Substitutions in a minibinder against a Bacteroidota monooxygenase

A tryptophan, with its broad aromatic ring, sits on a helix at the binding site of the target, an antibiotic biosynthesis monooxygenase from Bacteroidota. All structures and binding effects described here are computational predictions, not measurements.

Target sequence: MLVIAHHNISDPVAFWSRAKEVTENLPGNLKVQSVFPSKDGKTGTCIWEADSAQDVQQFLDKNAGEFAKNFCYEVNMEQAMGLPKMQLADTLHG

Starting design, a helical minibinder of 85 residues: SMSMEELMEEWEMLQANYQIQAQQLESLESELEKEEKKLKKSKDEEDKEEVMTSIPILMFIYDVIERRMERNYEDFMRKLAAFMS

Backbone model:
């Protein structure tokens, strides 16, 4: 499924540096699909592939929660627009 | 169980995506070089802070793209290996 992660970042340099570090050792069920940082780097929105929004929330809070407040929710795939192109093929098939 | 035709289609899609992602990586490398030059020339603390924030963002995005390329290649190689077994 797709999960939105929204970040209110208190320490941008530390947060984005930690994000780089943790992507090297992601659990196999967690994948970063898209990254949308704000211009000042103090806000960010990412799209994840995951089994649940709670898995993403717990991972982010454990690994980057000291530098940001993270808000995760599951995407409504039936009503979403602008989904990643690889998800379009899966959506059409079933 | 994939057919040879399905494997060929996935290979072509992998190659097309690789070209796009390689161009994205080159653009990110160019942007990183520009930000590093700004950092060396910066005399204003506010300008330094912006560049110090943008560099780890660019490095993170670079890693995300690069790891996606690696996963997609590995996923294809596993499908190919299964087909050949």

The binder's second helix lies across that tryptophan, target W16, and the neighbouring strands. Substitutions always refer to the binder, and each trial is made from, and compared with, the best design so far.

Trial 1. With I57A/F60K, predicted affinity falls sharply. Binder I57 originally rests on target W16 and P37, and F60 on target W16, A19, K20, T23 and V35. The variant has no reliable placement, perhaps because it shrinks one hydrophobic side chain and puts a charge in place of the other.

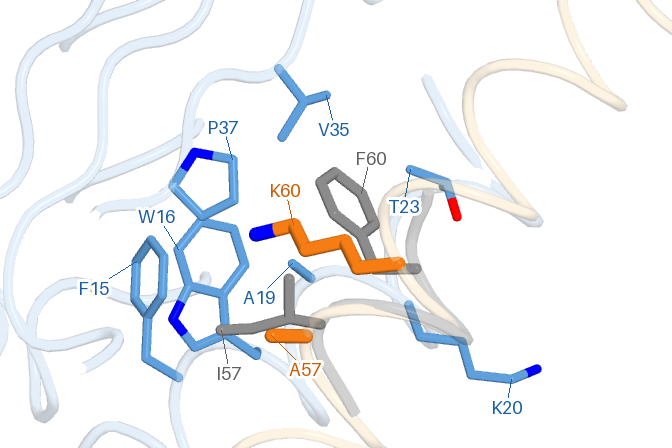
F60K and I57A overlaid on the earlier pose near target W16, V35 and P37, with old side chains gray, new ones orange and target residues blue. Each close-up shows one of several predicted models, with close polar atoms joined by dashes; a bond that most other predictions lack is treated as absent in the text.

Trial 2. I57W/R71K greatly reduces predicted binding. No convincing complex emerges. Lysine keeps the positive charge that binder R71 holds near target K31, so the more drastic change is the tryptophan, which may be too bulky beside target W16 and P37.

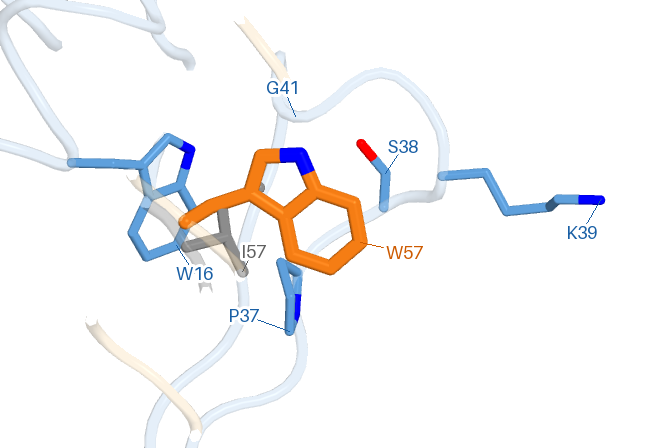
I57W beside target W16 and P37.

Trial 3. Predicted binding is much reduced by I57L/F60Q/I61F. The hydrophobic residues facing target W16, V35 and P37 are all reshaped, and the binder's position becomes uncertain. Polar glutamine at 60 is a plausible cause, but the substitutions cannot be separated.

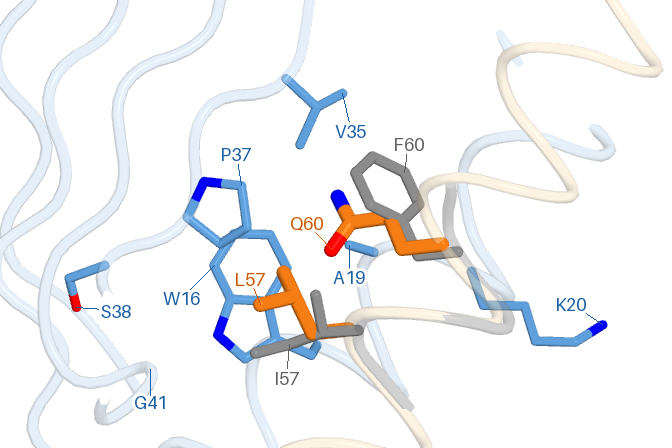
F60Q and I57L overlaid on the earlier pose near target W16, V35 and P37.

Trial 4. F60L/D63P/V64S/R67G brings a steep fall in predicted affinity. In the starting design, binder D63 forms a salt bridge with target K20, V64 contacts target V32, and R67 hydrogen-bonds to the target T23 backbone. The variant cannot be placed reliably, possibly because proline and glycine both destabilize helices.

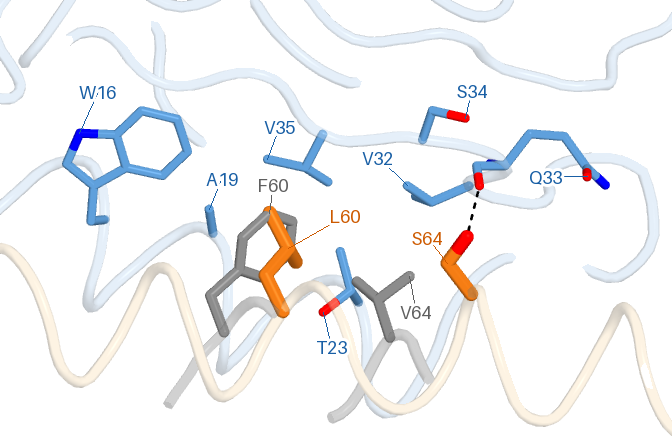
F60L and V64S near target W16, V32 and V35.

Trial 5. For I57V/R67D, predicted affinity falls. Valine still reaches target W16 and P37, but the short aspartate loses the arginine's contacts with target T23 and E24, and may be repelled by the latter. Binder D63 also stops packing against target K20, while R71 gains a hydrogen bond to the target L30 backbone.

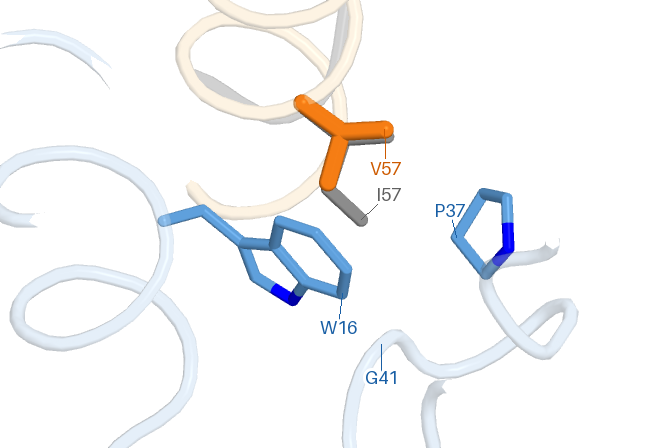
I57V beside target W16 and P37.

Trial 6. I57L/F60M leaves predicted binding greatly reduced. Both residues remain hydrophobic, yet no dependable pose results. The surface around target W16 may therefore be sensitive to side-chain shape as well as polarity.

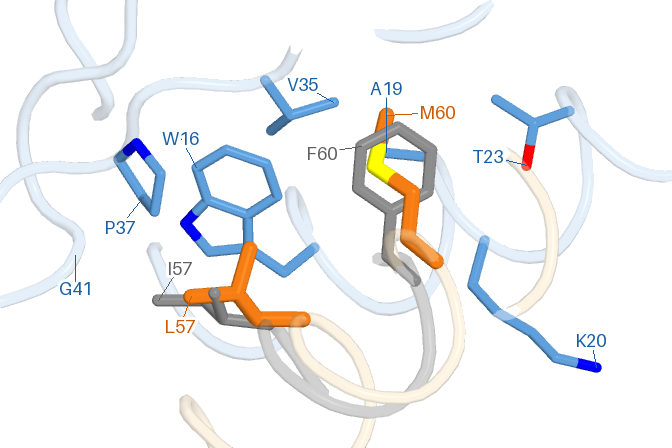
F60M and I57L near target W16, V35 and P37.

Trial 7. Predicted affinity drops steeply with I61W/D63R/V64A/R71K. No trustworthy complex is available to show why. Arginine at 63 would face target K20 with a like charge, tryptophan may crowd target V35, and alanine offers target V32 less to pack against.

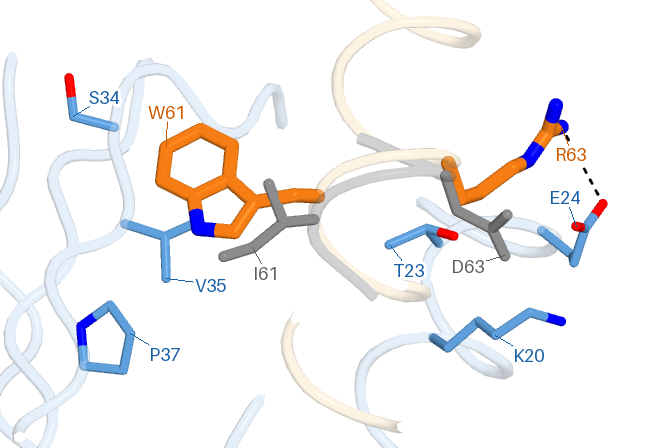
D63R and I61W near target K20, E24 and V35.

Trial 8. D63N/R67Y produces a large fall in predicted affinity. The binder shifts, with asparagine hydrogen-bonding to target E24 and the K20 backbone, and tyrosine lying against target L26. These new contacts apparently fail to replace the salt bridge to target K20 and the arginine's bond to the target T23 backbone.

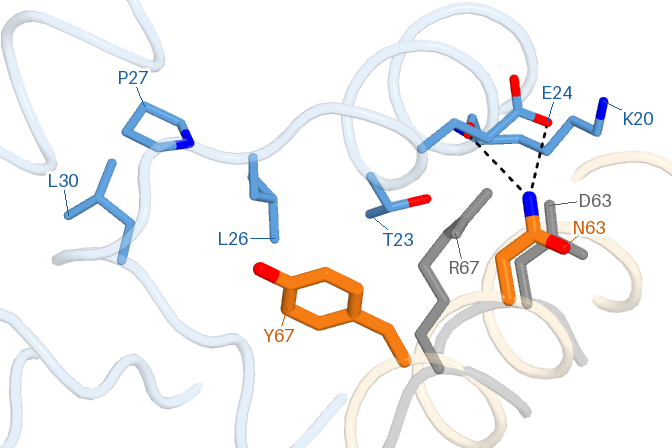
D63N and R67Y near target K20, E24 and L26.

Trial 9. Under F60N/R68W, predicted binding is strongly reduced. The binder finds no clear position. Asparagine is probably too small and polar for the phenylalanine's site, and tryptophan is unlikely to reproduce the hydrogen bond from binder R68 to the target Q33 backbone.

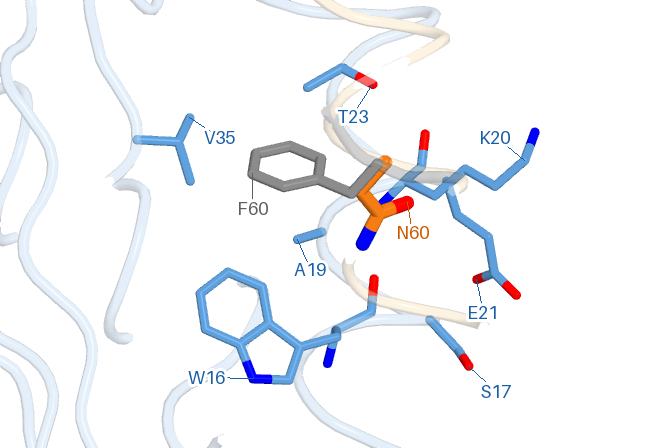
F60N overlaid on the earlier pose near target W16, A19 and V35.

Trial 10. With E49R/F60L/R68K, predicted affinity rises. Leucine covers the same target residues as phenylalanine, and lysine keeps the bond to the target Q33 backbone. R49 grazes target V13, where glutamate had no steady contact. Binder M52 now meets target V13 too, and R67 trades packing on target T23 for a bond to the E24 backbone. No single substitution can be credited, and all are carried forward.

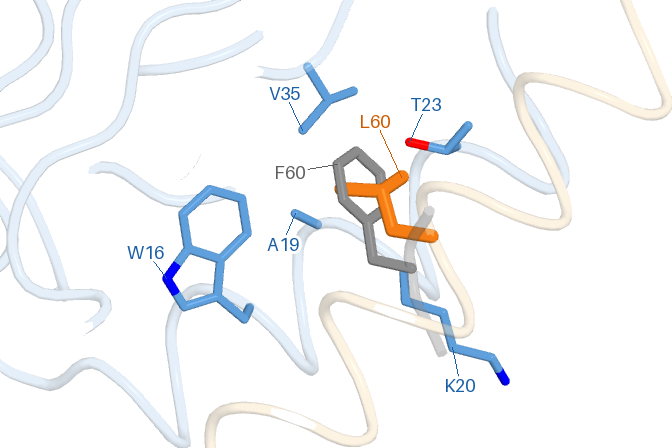
F60L among target W16, A19, K20, T23 and V35.

Trial 11. T53A/D63E/K79P sharply lowers predicted affinity. Alanine adds target V13 to the threonine's contact with P12, and glutamate packs against target T23 and E24, its charge still close to the latter's. Position 79 makes no steady contact either way. The contacts explain little, though proline may disrupt the helix.

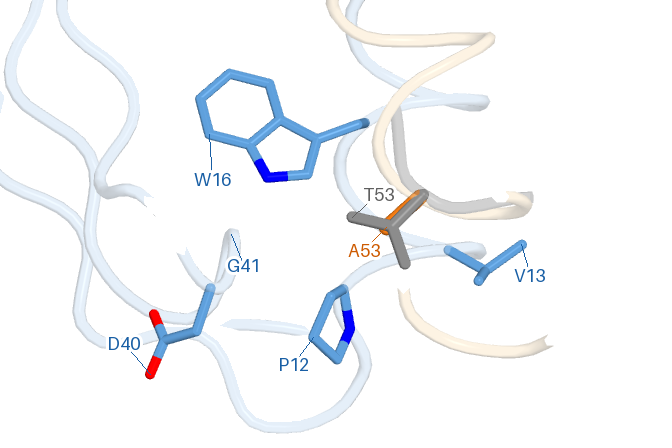
T53A beside target P12 and V13.

Trial 12. Predicted binding is reduced with M13L/M52V. On the binder's first helix, leucine brushes target A89, where methionine had no steady partner. Valine at 52 keeps the contact with target V13, so the contacts give no clear reason for the loss.

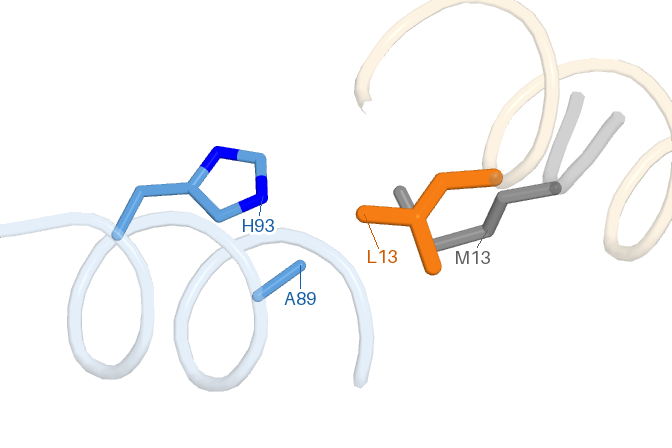
M13L near target A89 and H93.

Trial 13. R49K/T53S/P56H/D63N lowers predicted affinity. Lysine packs against target V13, and histidine keeps the proline's contacts with target W16 and S17. Serine exchanges packing on target P12 for a bond to the V13 backbone, while asparagine only skims target K20, T23 and E24. The lost packing may matter, but the cause is unresolved.

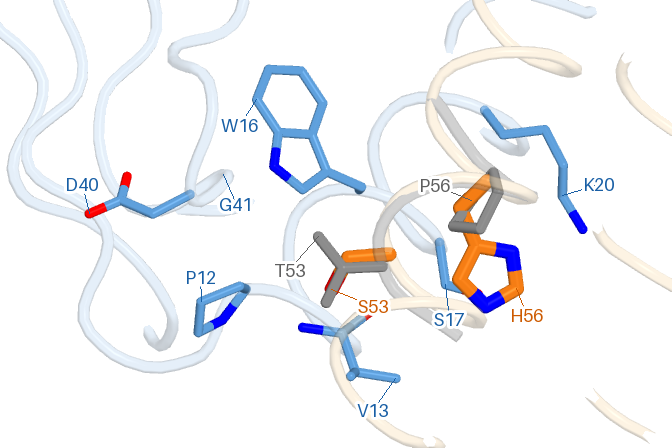
P56H and T53S near target P12, V13, W16 and S17.

Trial 14. Predicted binding is improved by E10A/P56N/D75S/K79L. Asparagine stays against target W16 and S17 and adds a hydrogen bond to the target V13 backbone, which proline cannot donate. The pose shifts, and positions without steady contacts engage: S75 and L79 meet target L92, while A10 grazes target L88. Binder M13 also packs on that leucine. Removing charges probably suits this hydrophobic stretch, and the whole set is carried forward.

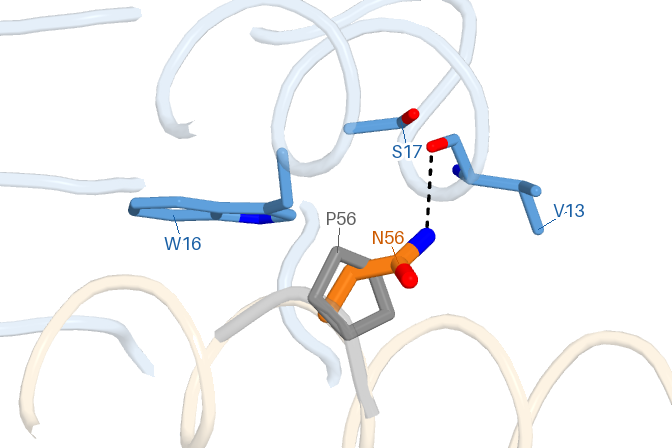
P56N beside target V13, W16 and S17.

Trial 15. With R49F/F76G, predicted affinity falls. Phenylalanine at 49 keeps the contact with target V13 but loses the salt bridge that arginine now makes with target D11. Glycine gives up a light contact with target L88 and may loosen the helix, and binder L79 leaves target L92.

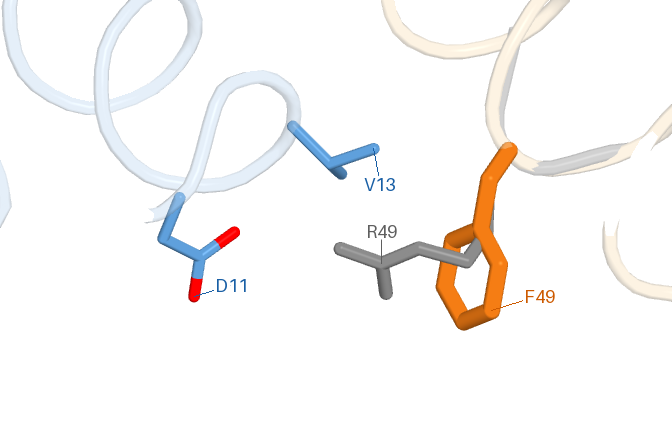
R49F near target D11 and V13.

Trial 16. L60D/R67M reduces predicted binding severely. No credible pose remains. Aspartate would bury a charge against target W16 and V35, and methionine cannot supply the arginine's hydrogen bonds to the backbone of target T23 and E24.

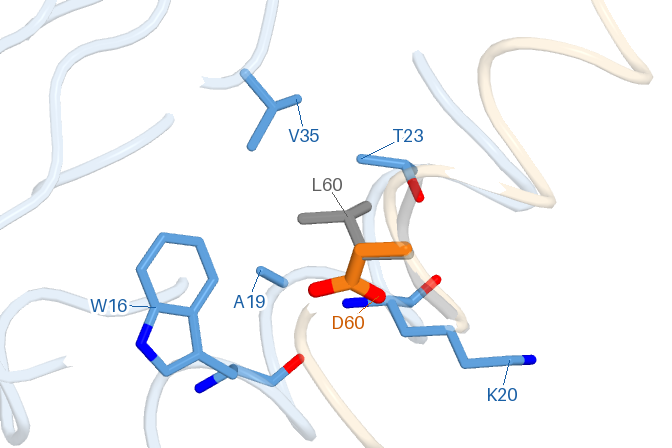
L60D overlaid on the earlier pose near target W16, A19 and V35.

Trial 17. Predicted affinity rises with M59K/L60F. The restored phenylalanine contacts the same target residues as leucine, perhaps filling the space more fully. Lysine only brushes target K20, against which methionine packed. Binder N17 gains packing on target Q87 and a bond to the L88 backbone, while R67 loses packing on target E24. Both substitutions are kept, their separate effects unknown.

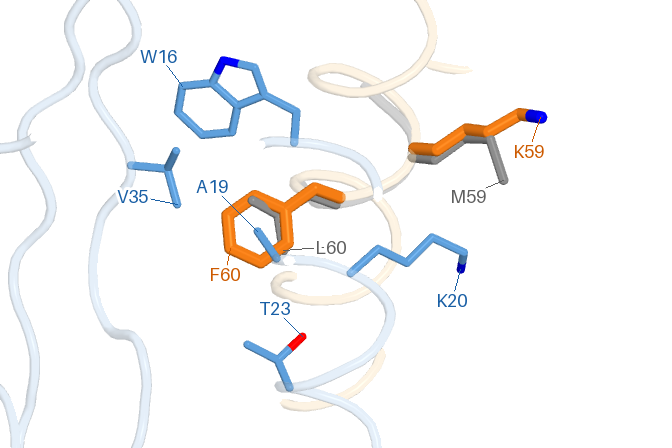
L60F and M59K near target W16, K20 and V35.

Trial 18. A10I/T53I/I57L reduces predicted binding. I53 reaches target V13 and G41 as well as P12, L57 retains target W16 and P37, and position 10 moves from target L88 to L92. However, binder M13 leaves target T91, and N17 loses target Q87 and L88. Added bulk may displace the first helix.

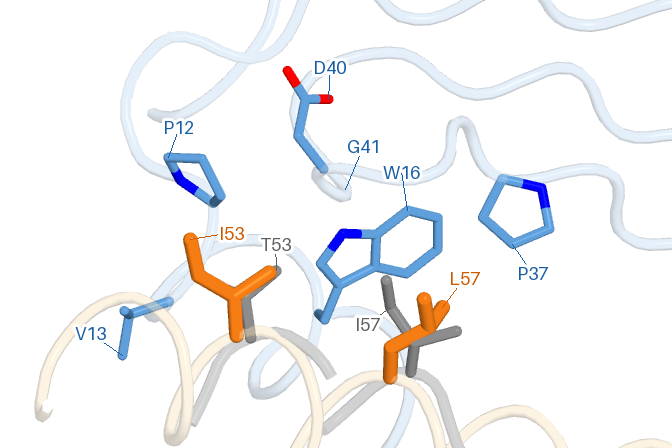
T53I and I57L near target P12, V13, W16 and P37.

The best design overall comes from trial 17. It carries E10A/E49R/P56N/M59K/R68K/D75S/K79L, has a confidently modelled interface, and is predicted to bind far better than the start.

Final design: SMSMEELMEAWEMLQANYQIQAQQLESLESELEKEEKKLKKSKDEEDKREVMTSINILKFIYDVIERKMERNYESFMRLLAAFMS

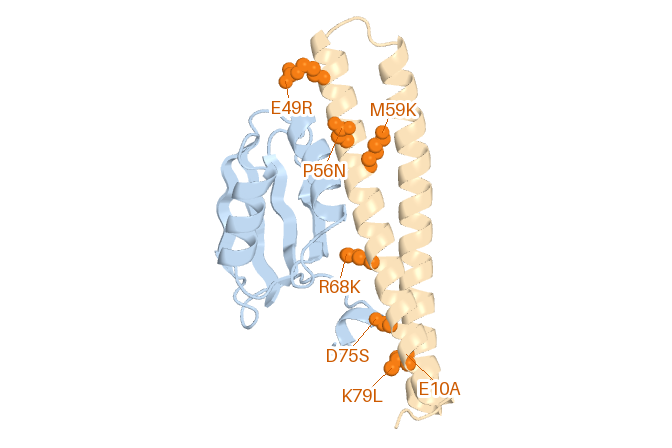
The final complex, with the target pale blue, the binder pale orange and side chains that differ from the start as orange spheres.

For this target, the predictions favor a hydrophobic centre over target W16, V32, V35 and P37, supplied by binder I57, F60, I61 and V64. Position 60 suits phenylalanine and accommodates leucine. Around it, they favor asparagine at 56 for the target V13 backbone, aspartate at 63 for target K20, lysine or arginine at 68 for the target Q33 backbone, and arginine at 49 near target D11 and V13.

They also favor a second contact area along target M86 to L92. There, binder M13, L14, S75 and L79 provide uncharged packing, and the amides of N17, Q21 and N72 provide hydrogen bonds.

Although every trial combines substitutions, the predictions argue against polar or charged residues at 60, tryptophan at 57 or 61, and new prolines or glycines in the second helix. Replacing R67 also always accompanies reduced predicted binding, even though it makes no steady contact in the final model.